Designing a minibinder against a Bacteroidales single-stranded DNA-binding protein

The surface covered on this target, a single-stranded DNA-binding protein from Bacteroidales, is mostly beta strand, with exposed tryptophans and valines set among charged side chains. The 78-residue binder lies across it using its second helix, the long loop that follows, and parts of its third and fourth helices. None of these binders has been made or assayed, so all structures and binding effects are predictions.

Target sequence: MPSINKVILLGHVGKEPDIRYVDQGVCVAQVRLATNEPGYTLANGTQVPERTEWHNVIFWRKLAETVEKYVHTGDAIYVEGKIQSRSYDDKQGITRYITEIWAEDLKLFSSKKDTAPTNG

Starting binder: GRLTDRDIDRALRAAARGDEQEMLQFIYPVFGIDWDQDDPSRRRLRPSENPENQRLWRRFLRRLRRENPALYREFFGR

This is the structural model for those sequences.
């Protein structure tokens, strides 16, 4: 039976990307990406507040280098990828489980005068 | 779960097929990184201080260097 693991996000970068290197040059970047459901008012006058969901998006190699060069706090970006789960032991030896999105495609949007190549 | 020798074997099989992203998927947990607690001045990603992760990282690098030296040079060292 085939399966699908696909995530599509359009959101805004919450803080400067965290850029790391493994040994000789394999780049990995982490982006905190916010997606927002706007608030609205019901017919009876009740206000429904906006909701923000935060995503941890991981970029490798060429995409990570694009993030390092062109992606900054507040930027809008479009990401396609897949959900990946991992674990690690924290300082107290407790196993923690983390869900991340491994990016497979990144689209940048113009901001004032900046234009970046699309990597896919 | 925990990262195991099975995960390293999967990473090595992915490397042998040329599937670099899958190789990274299986080896990435060795680093045990918590991006929320990171020190932003640390630009180098290293295996966690967990002794098992350190052992698994060394095993992976040793076998990758032997079994796929071109990929080892490209990704992890000279």
């Amino acid at each position: 039976m085939p399966s699908i693991n696909k995530v599509i996000l359009l959101g805004h970068v919450g803080k400067e990307p965290d850029i790391r290197y493994v040994d000789q040059g394999v780049c990995v970047a982490q982006v905190r990406l916010a997606t927002n459901e706007p608030g609205y008012t019901l017919a009876n006058g009740t206000q429904v507040p906006e909701r923000t969901e935060w995503h941890n998006v991981i970029f490798w190699r060429k995409l990570a280098e694009t993030v390092e060069k062109y992606v900054h706090t507040g930027d809008a970006i479009y990401v396609e990828g897949k959900i990946q789960s991992r674990s690690y032991d924290d300082k107290q030896g407790i196993t923690r489980y983390i869900t991340e999105i491994w990016a497979e495609d990144l689209k940048l949007f113009s901001s004032k005068k900046d234009t970046a190549p699309t990597n896919g | 779960g925990r990262l195991t020798d099975r995960d390293i074997d999967r990473a090595l099989r992915a490397a042998a097929r040329g599937d670099e992203q899958e190789m990274l998927q299986f080896i990435y947990p060795v680093f045990g990184i918590d991006w929320d607690q990171d020190d932003p001045s640390r630009r180098r990603l290293r295996p966690s201080e967990n002794p098992e992760n350190q052992r698994l990282w060394r095993r992976f690098l040793r076998r990758l260097r032997r079994e796929n030296p071109a990929l080892y040079r490209e990704f992890f060292g000279r």

Each design is built on the template, meaning the best design so far. Target residues are always labelled as such, and all others belong to the binder.

1. Leu24 to Tyr is predicted to boost binding. From helix 2, both side chains rest against target Trp60 and Trp102, but a flat aromatic ring probably fits those indoles better than leucine does. Ile27 also gains contact with target Val22, while Trp35 loses its hydrogen bond to target Glu100. This design becomes the template.

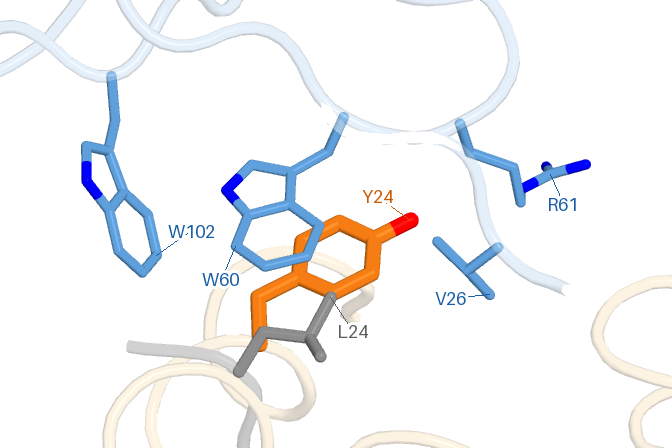
Leu24 to Tyr beside target Trp60, Arg61 and Trp102, with the old side chain gray, the new one orange and target residues blue. Each close-up shows one of several predicted models, with close polar atoms joined by dashes; a bond that most other predictions lack is treated as absent in the text.

2. Tyr28 to Ile is predicted to diminish binding greatly. The tyrosine, also in helix 2, touches target Trp60, Arg86 and Trp102 and hydrogen bonds to target Glu100. With isoleucine, the binder cannot be placed reliably. A side chain that branches so near the backbone may fit poorly here, and the mutation is dropped.

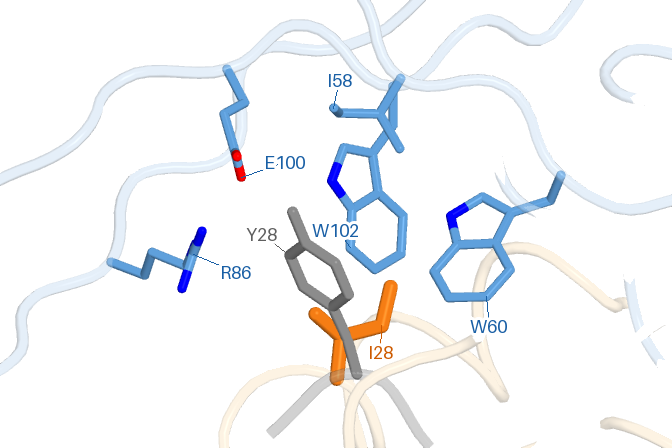
Tyr28 to Ile, overlaid on the template's pose, with target Trp60, Arg86, Glu100 and Trp102.

3. Ile33 to Asp, Pro40 to Glu and Phe76 to Met together sharply diminish predicted binding. In the template, the Ile33 backbone hydrogen bonds to target Arg86, Pro40 grazes target Asp18 and Arg20, and Phe76 leans on target Val26. The variant has no dependable binding geometry, so the cause is unclear, though new charges could unsettle the long loop. The template stands.

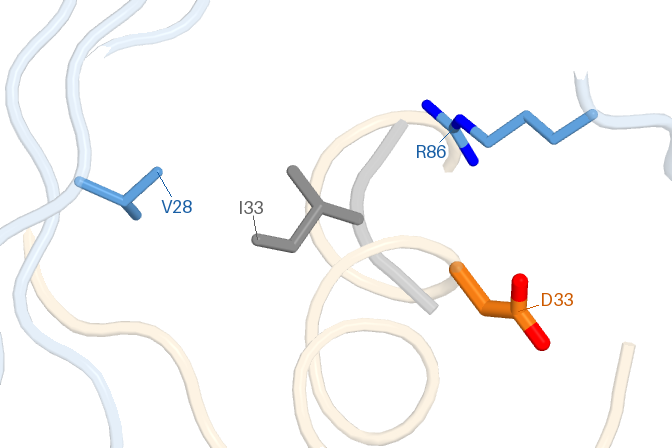
Ile33 to Asp, overlaid on the template's pose, with target Val28 and Arg86.

4. Combining Pro29 to Asn, Asp38 to Leu and Arg44 to Tyr is predicted to boost binding. In the loop, Leu38 settles against target Arg20, which the aspartate hardly reaches, and Tyr44 adds target Tyr21 to the existing contact with target Gln24. Neither residue at 29 makes steady contact, although removing proline may help helix 2. Extra nonpolar contact could explain the gain, but no mutation can be credited alone. All three are kept.

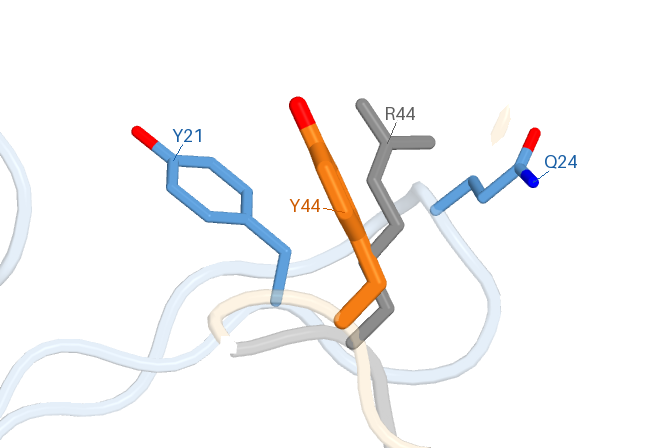
Arg44 to Tyr with target Tyr21 and Gln24.

5. Glu20 to Ala with Arg43 to Val leaves predicted binding about the same. Glu20's salt bridge to target Arg61 goes, as does Arg43's to target Glu68, while Val43 keeps the backbone hydrogen bond to target Tyr21. These bridges seem to add little, perhaps because water competes for the charges. Neither mutation is adopted.

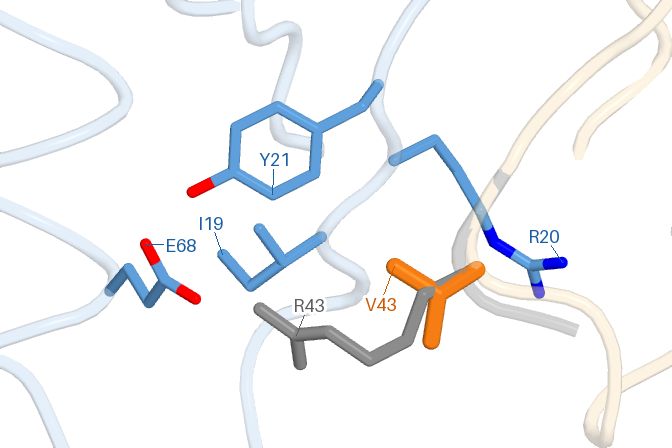
Arg43 to Val with target Arg20, Tyr21 and Glu68.

6. Arg2 to Gly, Gln21 to Leu and Ile27 to Lys are predicted to diminish binding severely. Arg2 has no lasting contact to lose, but in helix 2 Gln21 meets target Trp102, and Ile27 sits against target Val22 and Trp60. No trustworthy complex emerges. A charge at that hydrophobic spot is a plausible cause, though this design cannot separate the mutations. All are discarded.

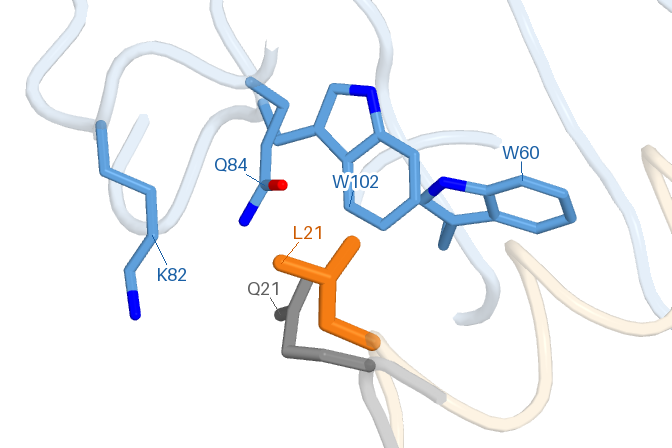
Gln21 to Leu, overlaid on the template's pose, with target Trp60, Lys82, Gln84 and Trp102.

7. Tyr24 to Leu plus Leu45 to Phe is predicted to diminish binding. Leu24 still touches the target tryptophans but lacks the tyrosine's contact with target Arg61. In the loop, Phe45 reaches target Val22 and Val28 yet gives up a backbone hydrogen bond to target Asp23. Undoing design 1 probably explains at least part of the loss, and the template is retained.

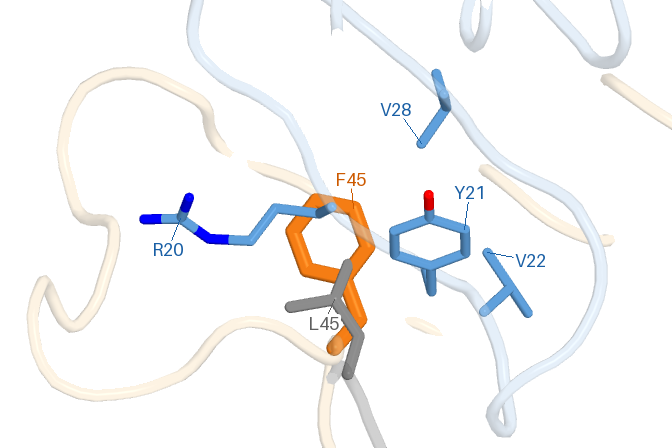
Leu45 to Phe with target Arg20, Tyr21, Val22 and Val28.

8. Ile27 to Lys, on its own, greatly diminishes predicted binding. The binder again finds no reliable position, so this mutation is enough to produce a loss like that of design 6. Target Val22 and Trp60 offer a greasy surface, where lysine would presumably shed water without finding a countercharge. Ile27 stays.

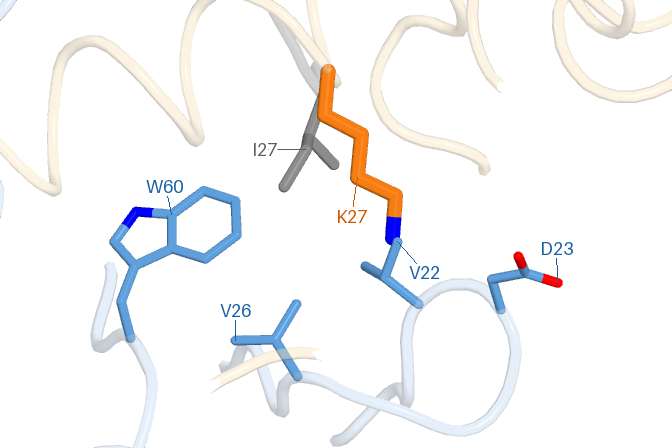
Ile27 to Lys, overlaid on the template's pose, with target Val22, Val26 and Trp60.

9. Tyr28 to Ala and Phe75 to Leu are together predicted to boost binding. Ala28 loses contact with target Trp60 and Glu100 but still touches target Arg86 and Trp102. Nearby, Gln25 gains a hydrogen bond to the backbone of target Ser85, and Asn29 meets target Arg86. In helix 4, Leu75 preserves the contacts with target Val26 and Arg61. Small, helix-friendly alanine may let helix 2 settle in a way isoleucine cannot, though Leu75 could share the credit. Both enter the template.

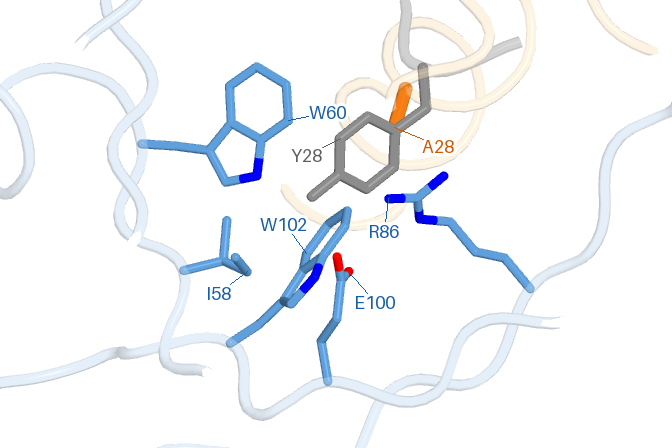
Tyr28 to Ala with target Trp60, Arg86, Glu100 and Trp102.

10. With Gln21 to Asp, Phe31 to Asn and Tyr44 to Arg, predicted binding diminishes. Asp21 forms a salt bridge with target Lys82 but lies near the like charge of target Glu104. Asn31 only skims target Val22, which the phenylalanine covers, and Arg44 loses target Tyr21. Several new polar contacts apparently fail to offset the repulsion and the missing rings. The template is unchanged.

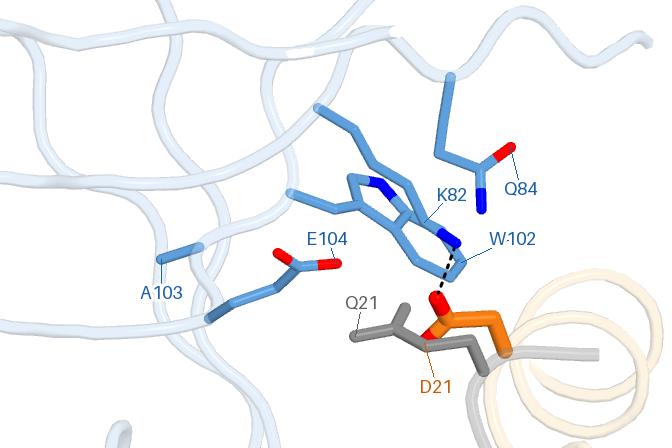
Gln21 to Asp with target Lys82, Trp102 and Glu104.

11. Glu20 to Gln, Tyr44 to His and Phe76 to Pro are predicted to diminish binding. Gln20 trades the salt bridge to target Arg61 for a hydrogen bond, His44 keeps target Tyr21 but loses target Gln24, and Pro76 lets go of target Val26. Since design 5 tolerates losing that bridge, the other two mutations are likelier causes, particularly with proline entering helix 4. None is kept.

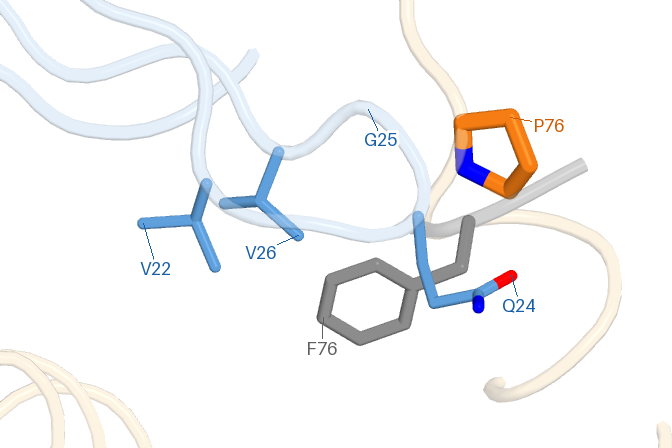
Phe76 to Pro with target Gln24, Gly25 and Val26.

12. Gln25 to Arg, Asn29 to Leu and Gly32 to Ala boost predicted binding. Arg25 retains the contacts with target Ser85 and Trp102 and adds a hydrogen bond to target Gln84. Leu29 lies against target Arg86, as the asparagine does, and the new methyl of Ala32 reaches target Tyr88. Longer reach and more nonpolar surface may both help, in unknown shares. This is the new template.

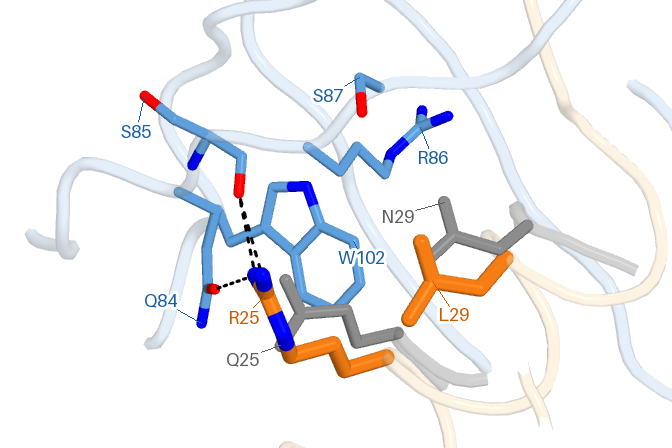
Gln25 to Arg and Asn29 to Leu with target Gln84, Ser85, Arg86 and Trp102.

13. Arg25 to Ser, Leu29 to His and Asp34 to Val are predicted to diminish binding steeply. The modelled complex is too uncertain to read. Serine is probably too short for Arg25's hydrogen bonds, valine cannot reproduce Asp34's hydrogen bond to target Tyr88, and histidine puts a polar ring beside target Arg86. Any of these could matter, and the design is set aside.

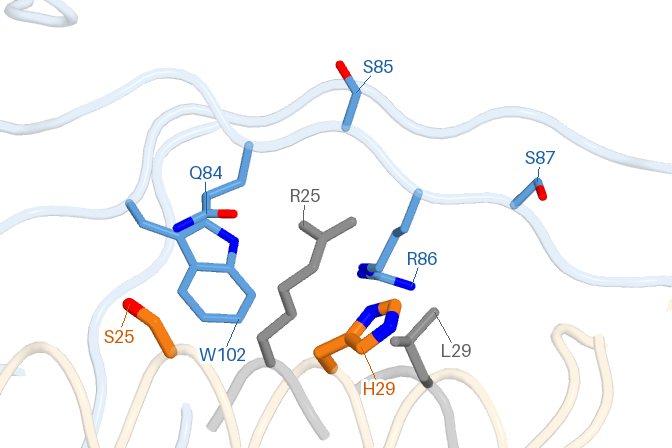
Arg25 to Ser and Leu29 to His, overlaid on the template's pose, with target Gln84, Ser85, Arg86 and Trp102.

14. After Leu45 to Gly, Trp57 to Tyr and Glu74 to Val, predicted binding is greatly diminished. In the template, Leu45 rests on target Arg20 and Val22 while its backbone pairs with target Tyr21 and Asp23. Trp57 in helix 3 hydrogen bonds to target Asp23, and Glu74 forms a salt bridge with target Arg61. The variant cannot be docked with confidence, perhaps because glycine loosens the loop just as these other supports change. The template holds.

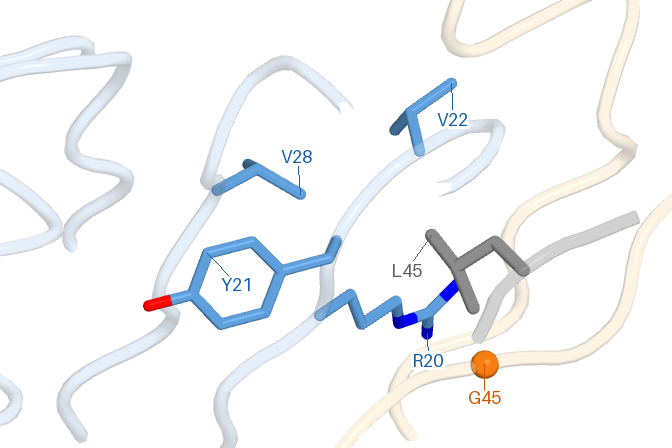
Leu45 to Gly with target Arg20, Tyr21, Val22 and Val28.

15. Leu45 to Phe with Leu75 to Phe is predicted to diminish binding. Both positions keep their contacts, and Phe45 even adds target Val28, so the local contacts do not explain the result. Elsewhere, Gln21 and Trp35 lose hydrogen bonds to target Ala103 and Glu100, respectively, hinting that the added bulk shifts the binder. Both leucines stay.

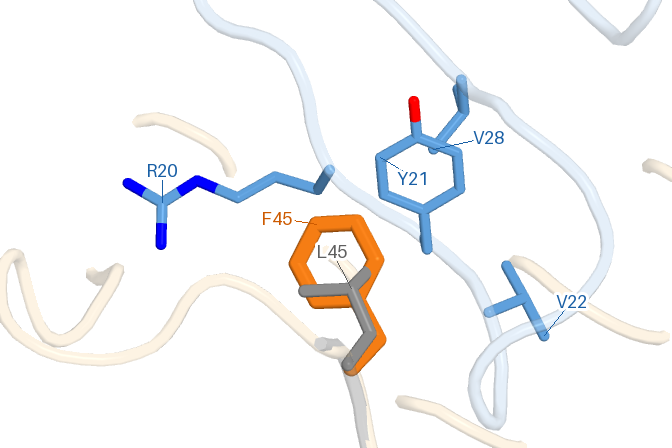
Leu45 to Phe beside target Arg20, Tyr21, Val22 and Val28.

16. Tyr24 to Ile, Leu45 to Tyr and Leu61 to His diminish predicted binding by a large margin. Ile24 still meets the target tryptophans, and residue 61 remains at the fringe of target Asp23. Tyr45 keeps its backbone pairing but no longer rests on target Arg20 and Val22, while Leu75 loses its backbone hydrogen bond to target Val26. A poorer loop fit and the missing ring at 24 may both contribute. Nothing carries forward.

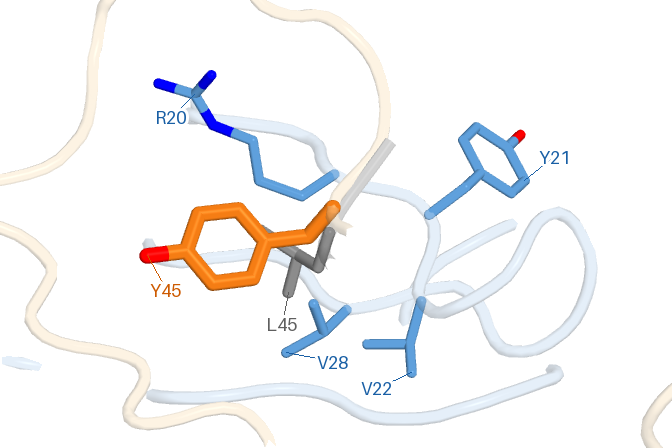
Leu45 to Tyr with target Arg20, Tyr21, Val22 and Val28.

17. Tyr24 to Phe is predicted to leave binding essentially unchanged. Phenylalanine stays against target Trp60 and Trp102 and also touches target Val26 and Arg61. This suggests that the ring supplies the benefit here and the hydroxyl is dispensable. The template keeps tyrosine.

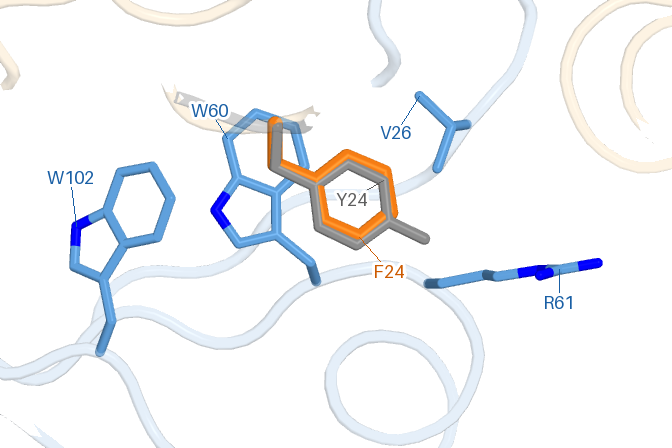
Tyr24 to Phe with target Val26, Trp60, Arg61 and Trp102.

18. Leu71 to Ile makes no appreciable difference to predicted binding. This helix 4 leucine only brushes target Arg61, and isoleucine makes no consistent contact, so there is probably little at stake. Leu71 remains.

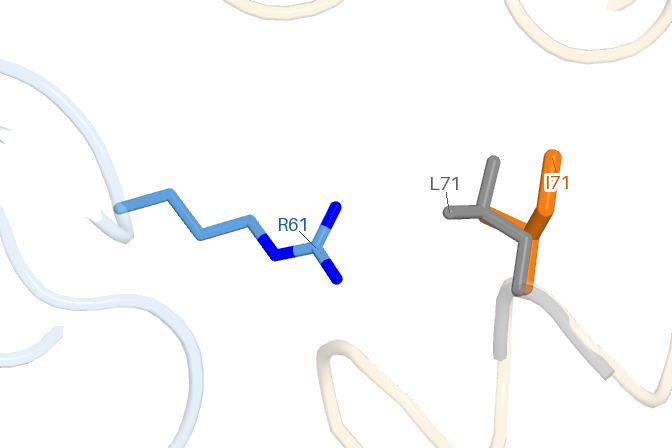
Leu71 to Ile with target Arg61.

19. Gln21 to Met, Tyr24 to Ser and Leu45 to Glu are predicted to diminish binding drastically. No credible placement is found. Methionine cannot make Gln21's hydrogen bond to the backbone of target Ala103, serine offers the target tryptophans little surface, and glutamate brings charge next to target Val22. Their separate effects are unknown, and the design is dropped.

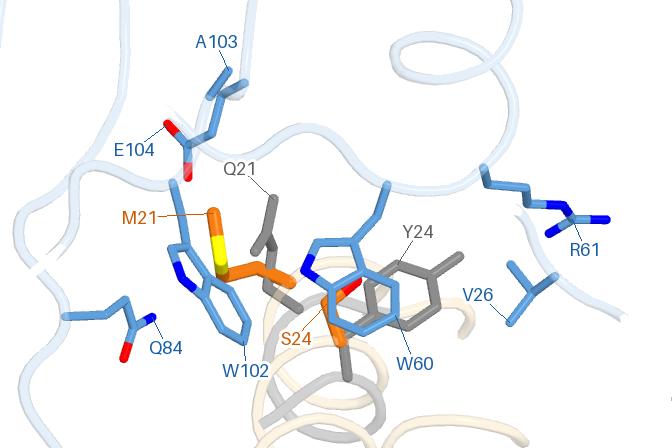
Tyr24 to Ser and Gln21 to Met, overlaid on the template's pose, with target Trp60, Trp102 and Ala103.

The best overall is design 12, predicted to bind far better than the starting binder. Its net mutations are Leu24 to Tyr, Gln25 to Arg, Tyr28 to Ala, Pro29 to Leu, Gly32 to Ala, Asp38 to Leu, Arg44 to Tyr and Phe75 to Leu.

Final binder: GRLTDRDIDRALRAAARGDEQEMYRFIALVFAIDWDQLDPSRRYLRPSENPENQRLWRRFLRRLRRENPALYRELFGR

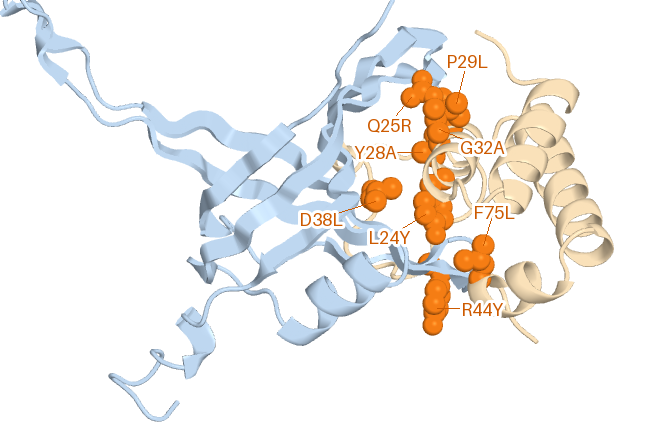
The whole final complex, with the target pale blue, the binder pale orange and side chains that differ from the start as orange spheres.

On helix 2, the predictions favor an aromatic ring at 24 against target Trp60 and Trp102, and a hydrophobic residue at 27 against target Val22 and Trp60. Single mutations support both. Grouped mutations also favor alanine at 28 and 32, a long hydrogen bond donor at 25, leucine at 29 beside target Arg86, and keeping Phe31.

In the long loop, the favored designs keep Trp35 spread over the target's strands and pair the backbone of residues 43 and 45 with target Tyr21. Leucine at 38 and 45 and tyrosine at 44 cover the stretch from target Arg20 to Gln24. Trp57 meets the same stretch, while Leu75 and Phe76 cover target Val26.

The predictions argue most directly against lysine at 27 and isoleucine at 28. Every replacement of Leu45 also fares worse, although always alongside other mutations. The salt bridges from Glu20 and Arg43 appear optional, so well-fitted nonpolar side chains and intact backbone pairing look more valuable on this surface than extra charge pairs or sheer bulk.